# Nanobody substitutions against a MerR family regulator

The target is a MerR family transcriptional regulator from Bacillota: MTQYTSGQFAKLANATLRTIRYYDKEGLLKPSFVASNGFRFYNDNDLIKLQQILLFKYLGFSLAEIKSMNLNDVDPLTLSNALFVQKKMVEEKIG

Starting nanobody, numbered sequentially along the chain: QVQLQESGGGLVQPGGSLRLSCAASGTDDDNNDMGWYRQAPGKERELVASISDGGITSYAESVEGRFTISRDNVKNTLYLQMNSLKPEDTAMYYCRDFDKESWGQGTQVTVSS

Structure prediction before any mutation:
């Protein structure tokens, strides 16, 4: 399984290192592995989780709300909720 | 954009000491994962010491007990204190920021009588 350092992960996700560290500190997205030298590593599943977090932030959810959603892999309930909110936001802006 | 500048290298006799410095500029946060590498003539670069953003240090077996990595977050400077130097420590020493994936230009350390 591919592992990325925190810096590689941030670059890959087009996010700042400060954001990645903040999400770790807040428990929103933890590294998949912490080496004995203290270096943190993320994998491809973590990238999926980060993308979901960023989508929900774009849709207007607070970090507390995002934490409560149990953002494991794309499950039907999480996807359905995200699509519902996205649809509602578009309808309100047009409507 | 992190810029790393090493200094403190030079010529020293066996058993002597040197302190290398690596000044970092343009960093977003003071506590990046950092390390010191060295490259002897005809050999590949090897990691000799690292320090995590949380302050956890690690050393190659060949230098453990003789080298000490540290940093000053106020000055954004990484240090390598090298004691009990041996001829086999002769190499170009490089600073690395693992989070920004950047290298310094290197500073030469030569240990000979």

All structures and binding effects here are computed estimates that only experiments could confirm.

## 1. Asn32Tyr/Ser50Leu

What does Asn32Tyr/Ser50Leu do to the starting binder? The modelled interaction gets weaker. Originally, Asn32 in CDR1 hydrogen-bonds to target Arg21, and Ser50 in CDR2 rests against target Phe39. The larger replacements may crowd these sites, but no reliable pose emerges to show it.

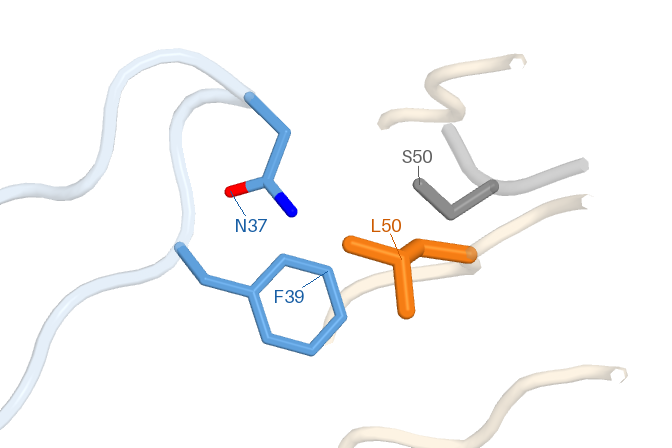
Ser50Leu near target Asn37 and Phe39, with the old side chain gray, the new one orange and target residues blue. Only one of the repeated predictions is pictured each time, with dashes for its possible hydrogen bonds; the text follows the consensus of the predictions, so the two can differ.

## 2. Phe98Ala

How does Phe98Ala, in CDR3, fare? It is disfavored by the calculation. Binder Phe98 lies against target Phe39, and with alanine the binding position becomes uncertain. A methyl group probably cannot replace the ring's packing surface.

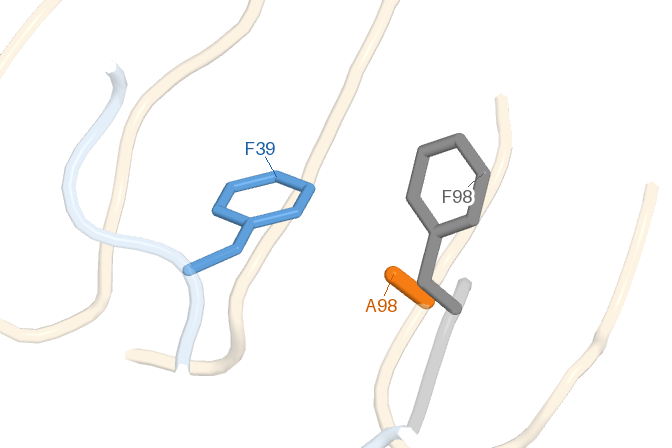
Phe98Ala beside target Phe39.

## 3. Asp28Gln

Does Asp28Gln, in CDR1, make a difference? The modelled interaction stays about the same, and the baseline stands. Asp28 makes a backbone hydrogen bond to target Arg18, whereas glutamine has no persistent partner, so that bond seems dispensable.

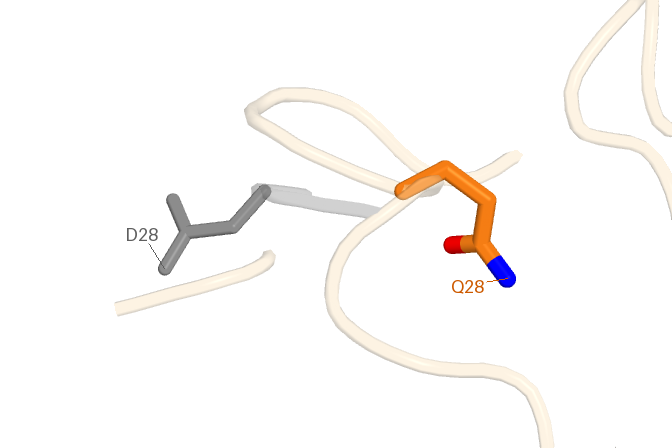
Asp28Gln, with no target residue close enough to draw.

## 4. Asp30Glu/Asp33Tyr/Phe98Tyr

What follows from Asp30Glu/Asp33Tyr/Phe98Tyr? The calculation favors it, making it the new baseline. Binder position 30, previously without a steady partner, gains a backbone hydrogen bond to target Arg21. Where Asp33 met only target Phe39, Tyr33 also packs against target Thr5 and hydrogen-bonds to target Ser6 and the Arg40 backbone. Tyr98 keeps the packing on target Phe39 and adds a backbone hydrogen bond to target Gln8.

Meanwhile, binder Asp99 trades its salt bridge with target Arg21 for a hydrogen bond to target Thr5. Tyrosine's ring and hydroxyl plausibly suit this mixed aromatic and polar patch, though no substitution can be credited alone.

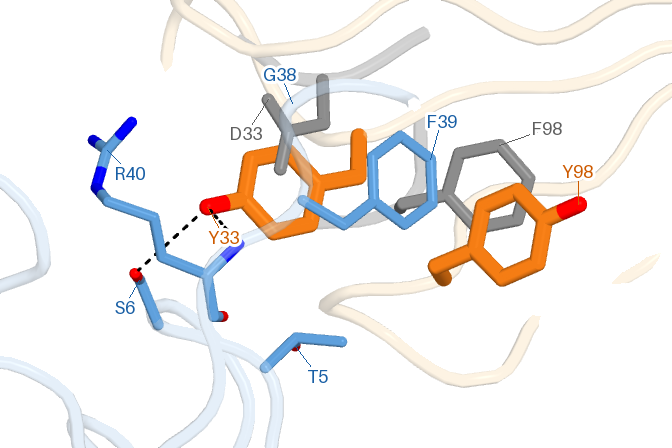
Asp33Tyr/Phe98Tyr with target Thr5, Ser6, Phe39 and Arg40.

## 5. Asn31Asp/Tyr33His/Asp53Ala

How does the baseline respond to Asn31Asp/Tyr33His/Asp53Ala? The modelled interaction gets much weaker, with no dependable pose. In the baseline, binder Asn31 makes a backbone hydrogen bond to target Arg21, and Asp53 in CDR2 forms salt bridges with target Arg21 and Arg40. Alanine removes that charge, while the shorter histidine may miss Tyr33's partners.

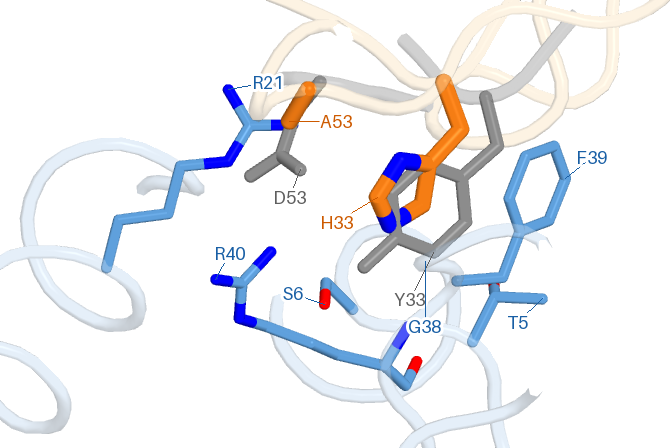
Tyr33His/Asp53Ala with target Ser6, Arg21, Phe39 and Arg40.

## 6. Asn31Tyr/Ser58Asp/Tyr98Leu

What about Asn31Tyr/Ser58Asp/Tyr98Leu? This design is strongly disfavored by the calculation and cannot be placed with confidence. It adds bulk at binder position 31, puts a charge where Ser58 touches target Asn37, and removes a ring beside target Phe39. That last change echoes Phe98Ala, but the others may contribute.

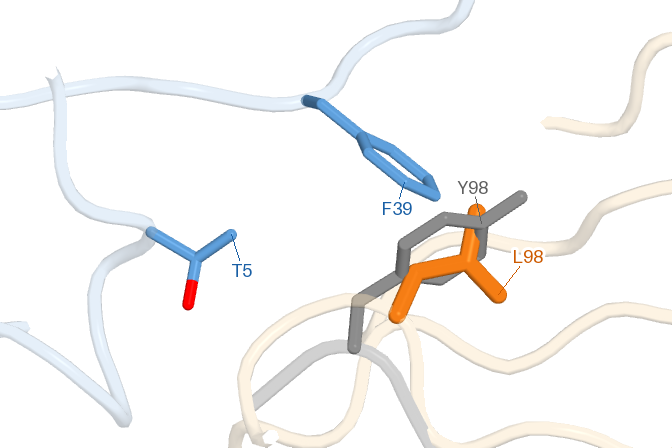
Tyr98Leu near target Thr5 and Phe39.

## 7. Tyr33Phe/Ser50Leu/Ile56Val

What is the effect of Tyr33Phe/Ser50Leu/Ile56Val? The modelled interaction weakens sharply, and the pose is unresolved. Phenylalanine lacks the hydroxyl that likely supplies Tyr33's hydrogen bonds, and valine shortens the side chain lying on target Asn37 and Gly38. Ser50Leu also appeared in design 1, hinting at limited room beside target Phe39.

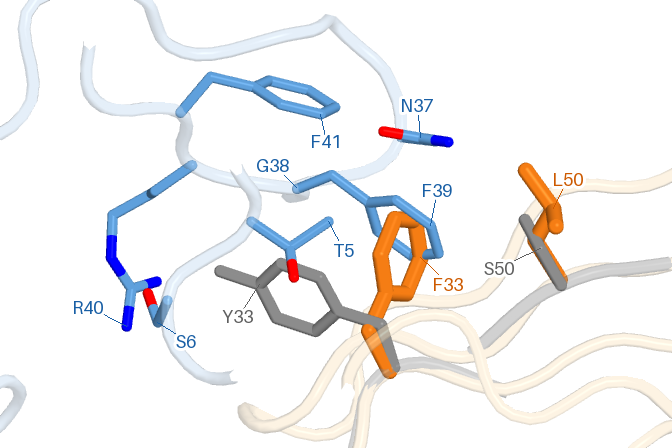
Tyr33Phe/Ser50Leu with target Thr5, Ser6, Phe39 and Arg40.

## 8. Ser52Val/Asp53Glu/Ile56Val

Where does Ser52Val/Asp53Glu/Ile56Val, all in CDR2, lead? The calculation heavily disfavors it and settles on no clear arrangement. Binder Ser52 sits against target Gly38 and Phe39, where branched valine may fit poorly. Glutamate keeps Asp53's charge but could be too long for the same salt bridges.

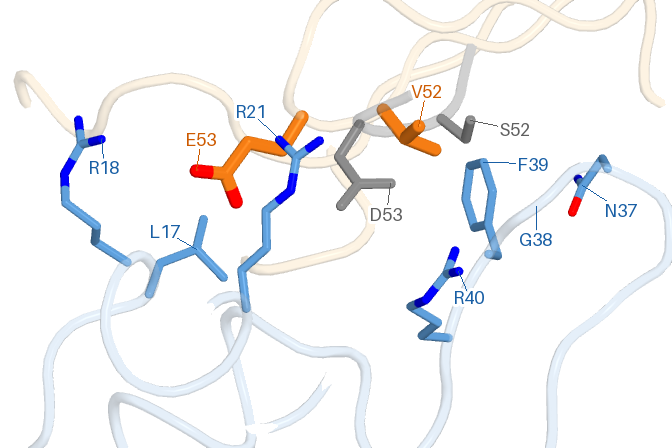
Ser52Val/Asp53Glu with target Arg21, Gly38, Phe39 and Arg40.

## 9. Asp29Gly/Asp53Lys

How does Asp29Gly/Asp53Lys compare? The modelled interaction becomes far weaker, without a trustworthy pose. Binder Asp29 only grazes target Leu17, although glycine could loosen CDR1. The likelier cause is Lys53, a positive charge where aspartate paired with target Arg21 and Arg40.

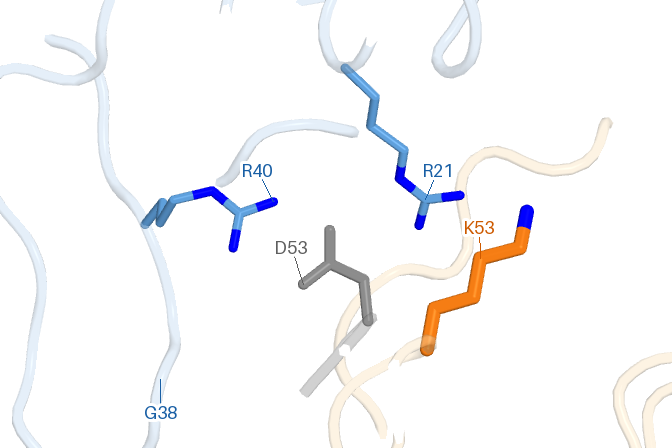
Asp53Lys near target Arg21, Gly38 and Arg40.

## 10. Asn31Leu

What does Asn31Leu do on its own? The modelled interaction gets stronger, and this design becomes the baseline. Leucine loses Asn31's backbone hydrogen bond and merely brushes target Arg21, but its neighbors gain. Binder Glu30 exchanges its backbone hydrogen bond to that arginine for a salt bridge, while Asn32 adds a hydrogen bond to target Ser6 and packing against target Leu17.

In CDR3, Asp99 loses a hydrogen bond to the target's Gly7 backbone, and Glu101 loses packing on target Gln8. The benefit appears indirect, perhaps from a repositioned CDR1.

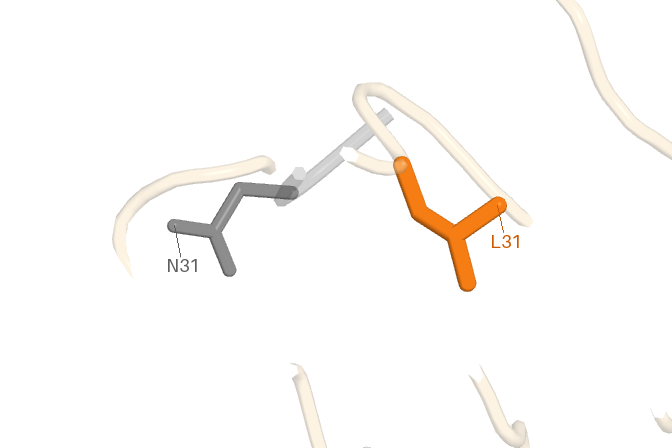
Asn31Leu, with no target residue near enough to show.

## 11. Glu30Lys/Asn32Phe/Asp53Gly

What happens with Glu30Lys/Asn32Phe/Asp53Gly? It is strongly disfavored by the calculation, which finds no convincing placement. Binder Glu30, Asn32 and Asp53 all engage target Arg21 in the baseline. Reversing one charge, deleting another and removing the hydrogen-bonding amide probably dismantles this network.

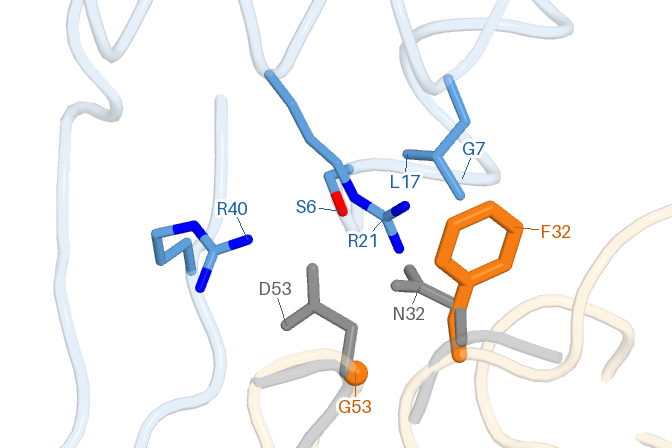
Asn32Phe/Asp53Gly with target Ser6, Leu17, Arg21 and Arg40.

## 12. Tyr33Asn/Gly54Glu

Does Tyr33Asn/Gly54Glu shift the balance? The modelled interaction is essentially unchanged, so the baseline stays. Binder Asn33 still reaches target Ser6 and Phe39 but loses tyrosine's contacts with target Thr5 and Arg40. Glu54 forms a salt bridge with target Arg40 where glycine had no steady contact, yet approaches the like-charged target Asp24.

Binder Asp53 gains contacts with target Ser6 and Leu17, while Glu30 loses its salt bridge and Asn32 and Ile56 each give up a partner. Gains and losses may cancel.

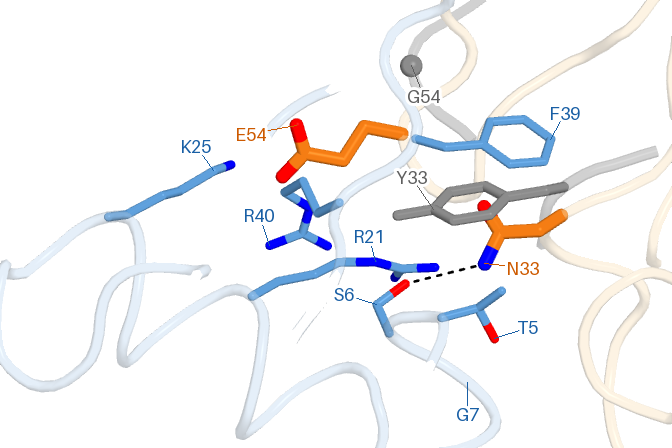
Tyr33Asn/Gly54Glu with target Thr5, Ser6, Phe39 and Arg40.

## 13. Leu31Phe/Ser52Arg/Asp99His

How is Leu31Phe/Ser52Arg/Asp99His received? The modelled interaction gets much weaker, and the pose is uncertain. Phenylalanine enlarges a binder residue that scarcely meets the target, arginine may overfill the site by target Gly38 and Phe39, and histidine could disturb Asp99's contacts with target Thr5, Gly7 and Gln8. Their effects cannot be separated.

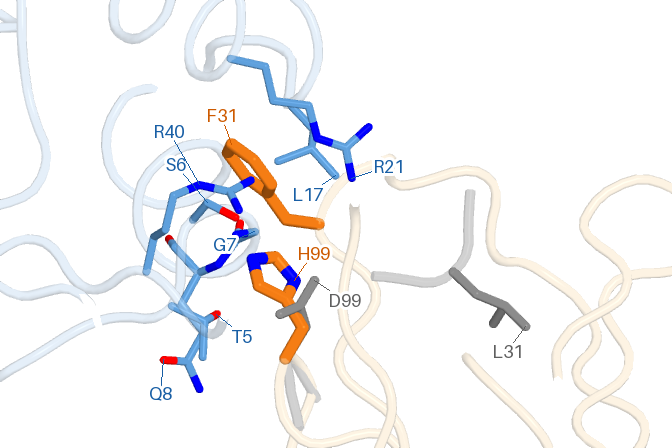
Leu31Phe/Asp99His with target Thr5, Gly7, Gln8 and Arg21.

## 14. Glu30Asp/Tyr33Asp

What if Glu30Asp/Tyr33Asp restores two starting residues? The calculation disfavors this by a wide margin. Binder Asp30 loses the salt bridge to target Arg21, apparently falling short, and Asn32 loses its hydrogen bond to the same arginine. Asp33 retains only the packing on target Phe39. This suggests that at least one of these positions contributed to design 4's gain.

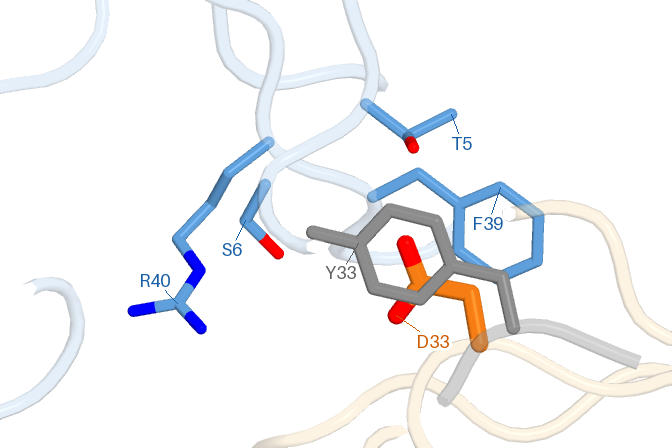
Tyr33Asp with target Thr5, Ser6, Phe39 and Arg40.

## 15. Gly54Tyr/Glu101Asn

What comes of Gly54Tyr/Glu101Asn? It is favored by the calculation and becomes the baseline. Unlike glycine, binder Tyr54 packs against target Arg21, Lys25 and Arg40 and hydrogen-bonds to target Asp24. A neutral ring can lie along those long basic side chains without repelling the aspartate. Asn101 gives up only a faint contact with target Gln8.

Binder Glu30 gains packing on target Leu17, while Ser52 and Ile56 lose it on target Gly38 and Asn37, respectively. Tyr54 is the plausible driver, though it is not tested alone.

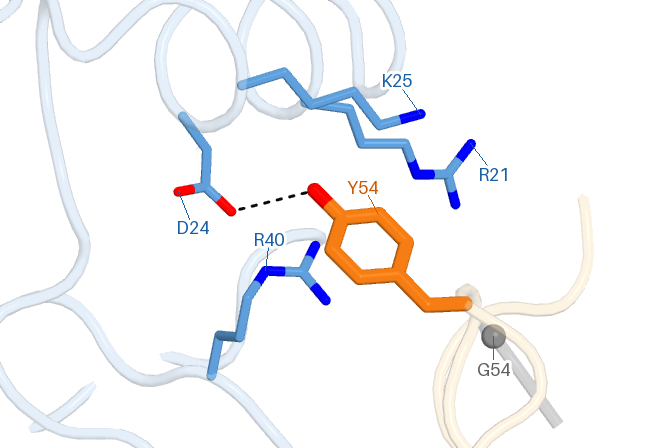
Gly54Tyr with target Arg21, Asp24, Lys25 and Arg40.

## 16. Ile56Thr/Ser58Tyr

Does Ile56Thr/Ser58Tyr alter the picture? The modelled interaction holds about level, and the baseline is kept. Binder Thr56 rests on target Gly38 as isoleucine did, and Tyr58 meets target Asn37 as serine did. With no new partners, the extra ring seems to add little.

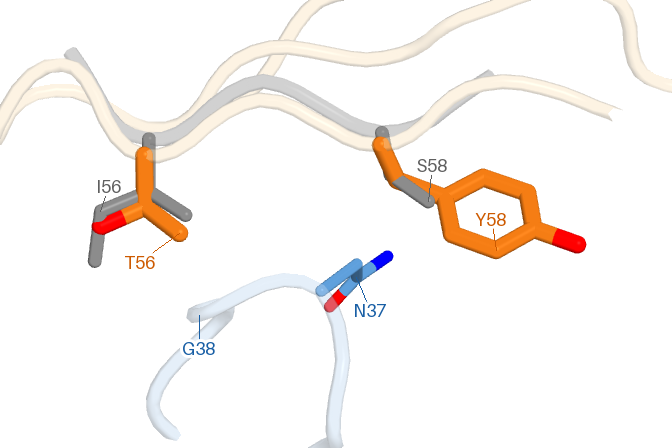
Ile56Thr/Ser58Tyr beside target Asn37 and Gly38.

## What the predictions favor

The best overall is design 15: QVQLQESGGGLVQPGGSLRLSCAASGTDDELNYMGWYRQAPGKERELVASISDYGITSYAESVEGRFTISRDNVKNTLYLQMNSLKPEDTAMYYCRDYDKNSWGQGTQVTVSS

It carries Asp30Glu/Asn31Leu/Asp33Tyr/Gly54Tyr/Phe98Tyr/Glu101Asn. Its modelled interaction is much stronger than the starting binder's, although the interface is predicted with only moderate confidence.

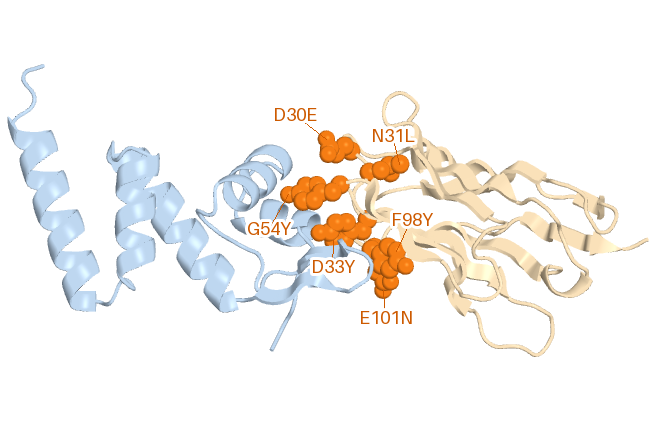
The final complex, with the target pale blue, the binder pale orange and substituted side chains as orange spheres.

Around target Arg21 and Arg40, the predictions favor acidic and polar binder residues of suitable reach. Glu30 and Asn32 engage the first arginine, and Asp53 bridges both. Every design replacing Asp53 is strongly disfavored, though each carries other substitutions too. Binder Asp29 adds a salt bridge to target Lys11, and Leu31 seems to help indirectly.

Target Phe39 appears to want aromatic partners, supplied by binder Tyr33 and Tyr98. Tyr33 also hydrogen-bonds to target Ser6, as does the asparagine tolerated there alongside Glu54. Binder Tyr54 covers the mixed charges of target Arg21, Asp24, Lys25 and Arg40, while Asp99 holds the target's Thr5, Gly7 and Gln8. Binder positions 28, 56 and 58 allow some variation.

The predictions argue against removing the ring at binder position 98 and, more tentatively because the substitutions come in groups, against bulk at 32, 50 or 52 and positive charge at 30 or 53.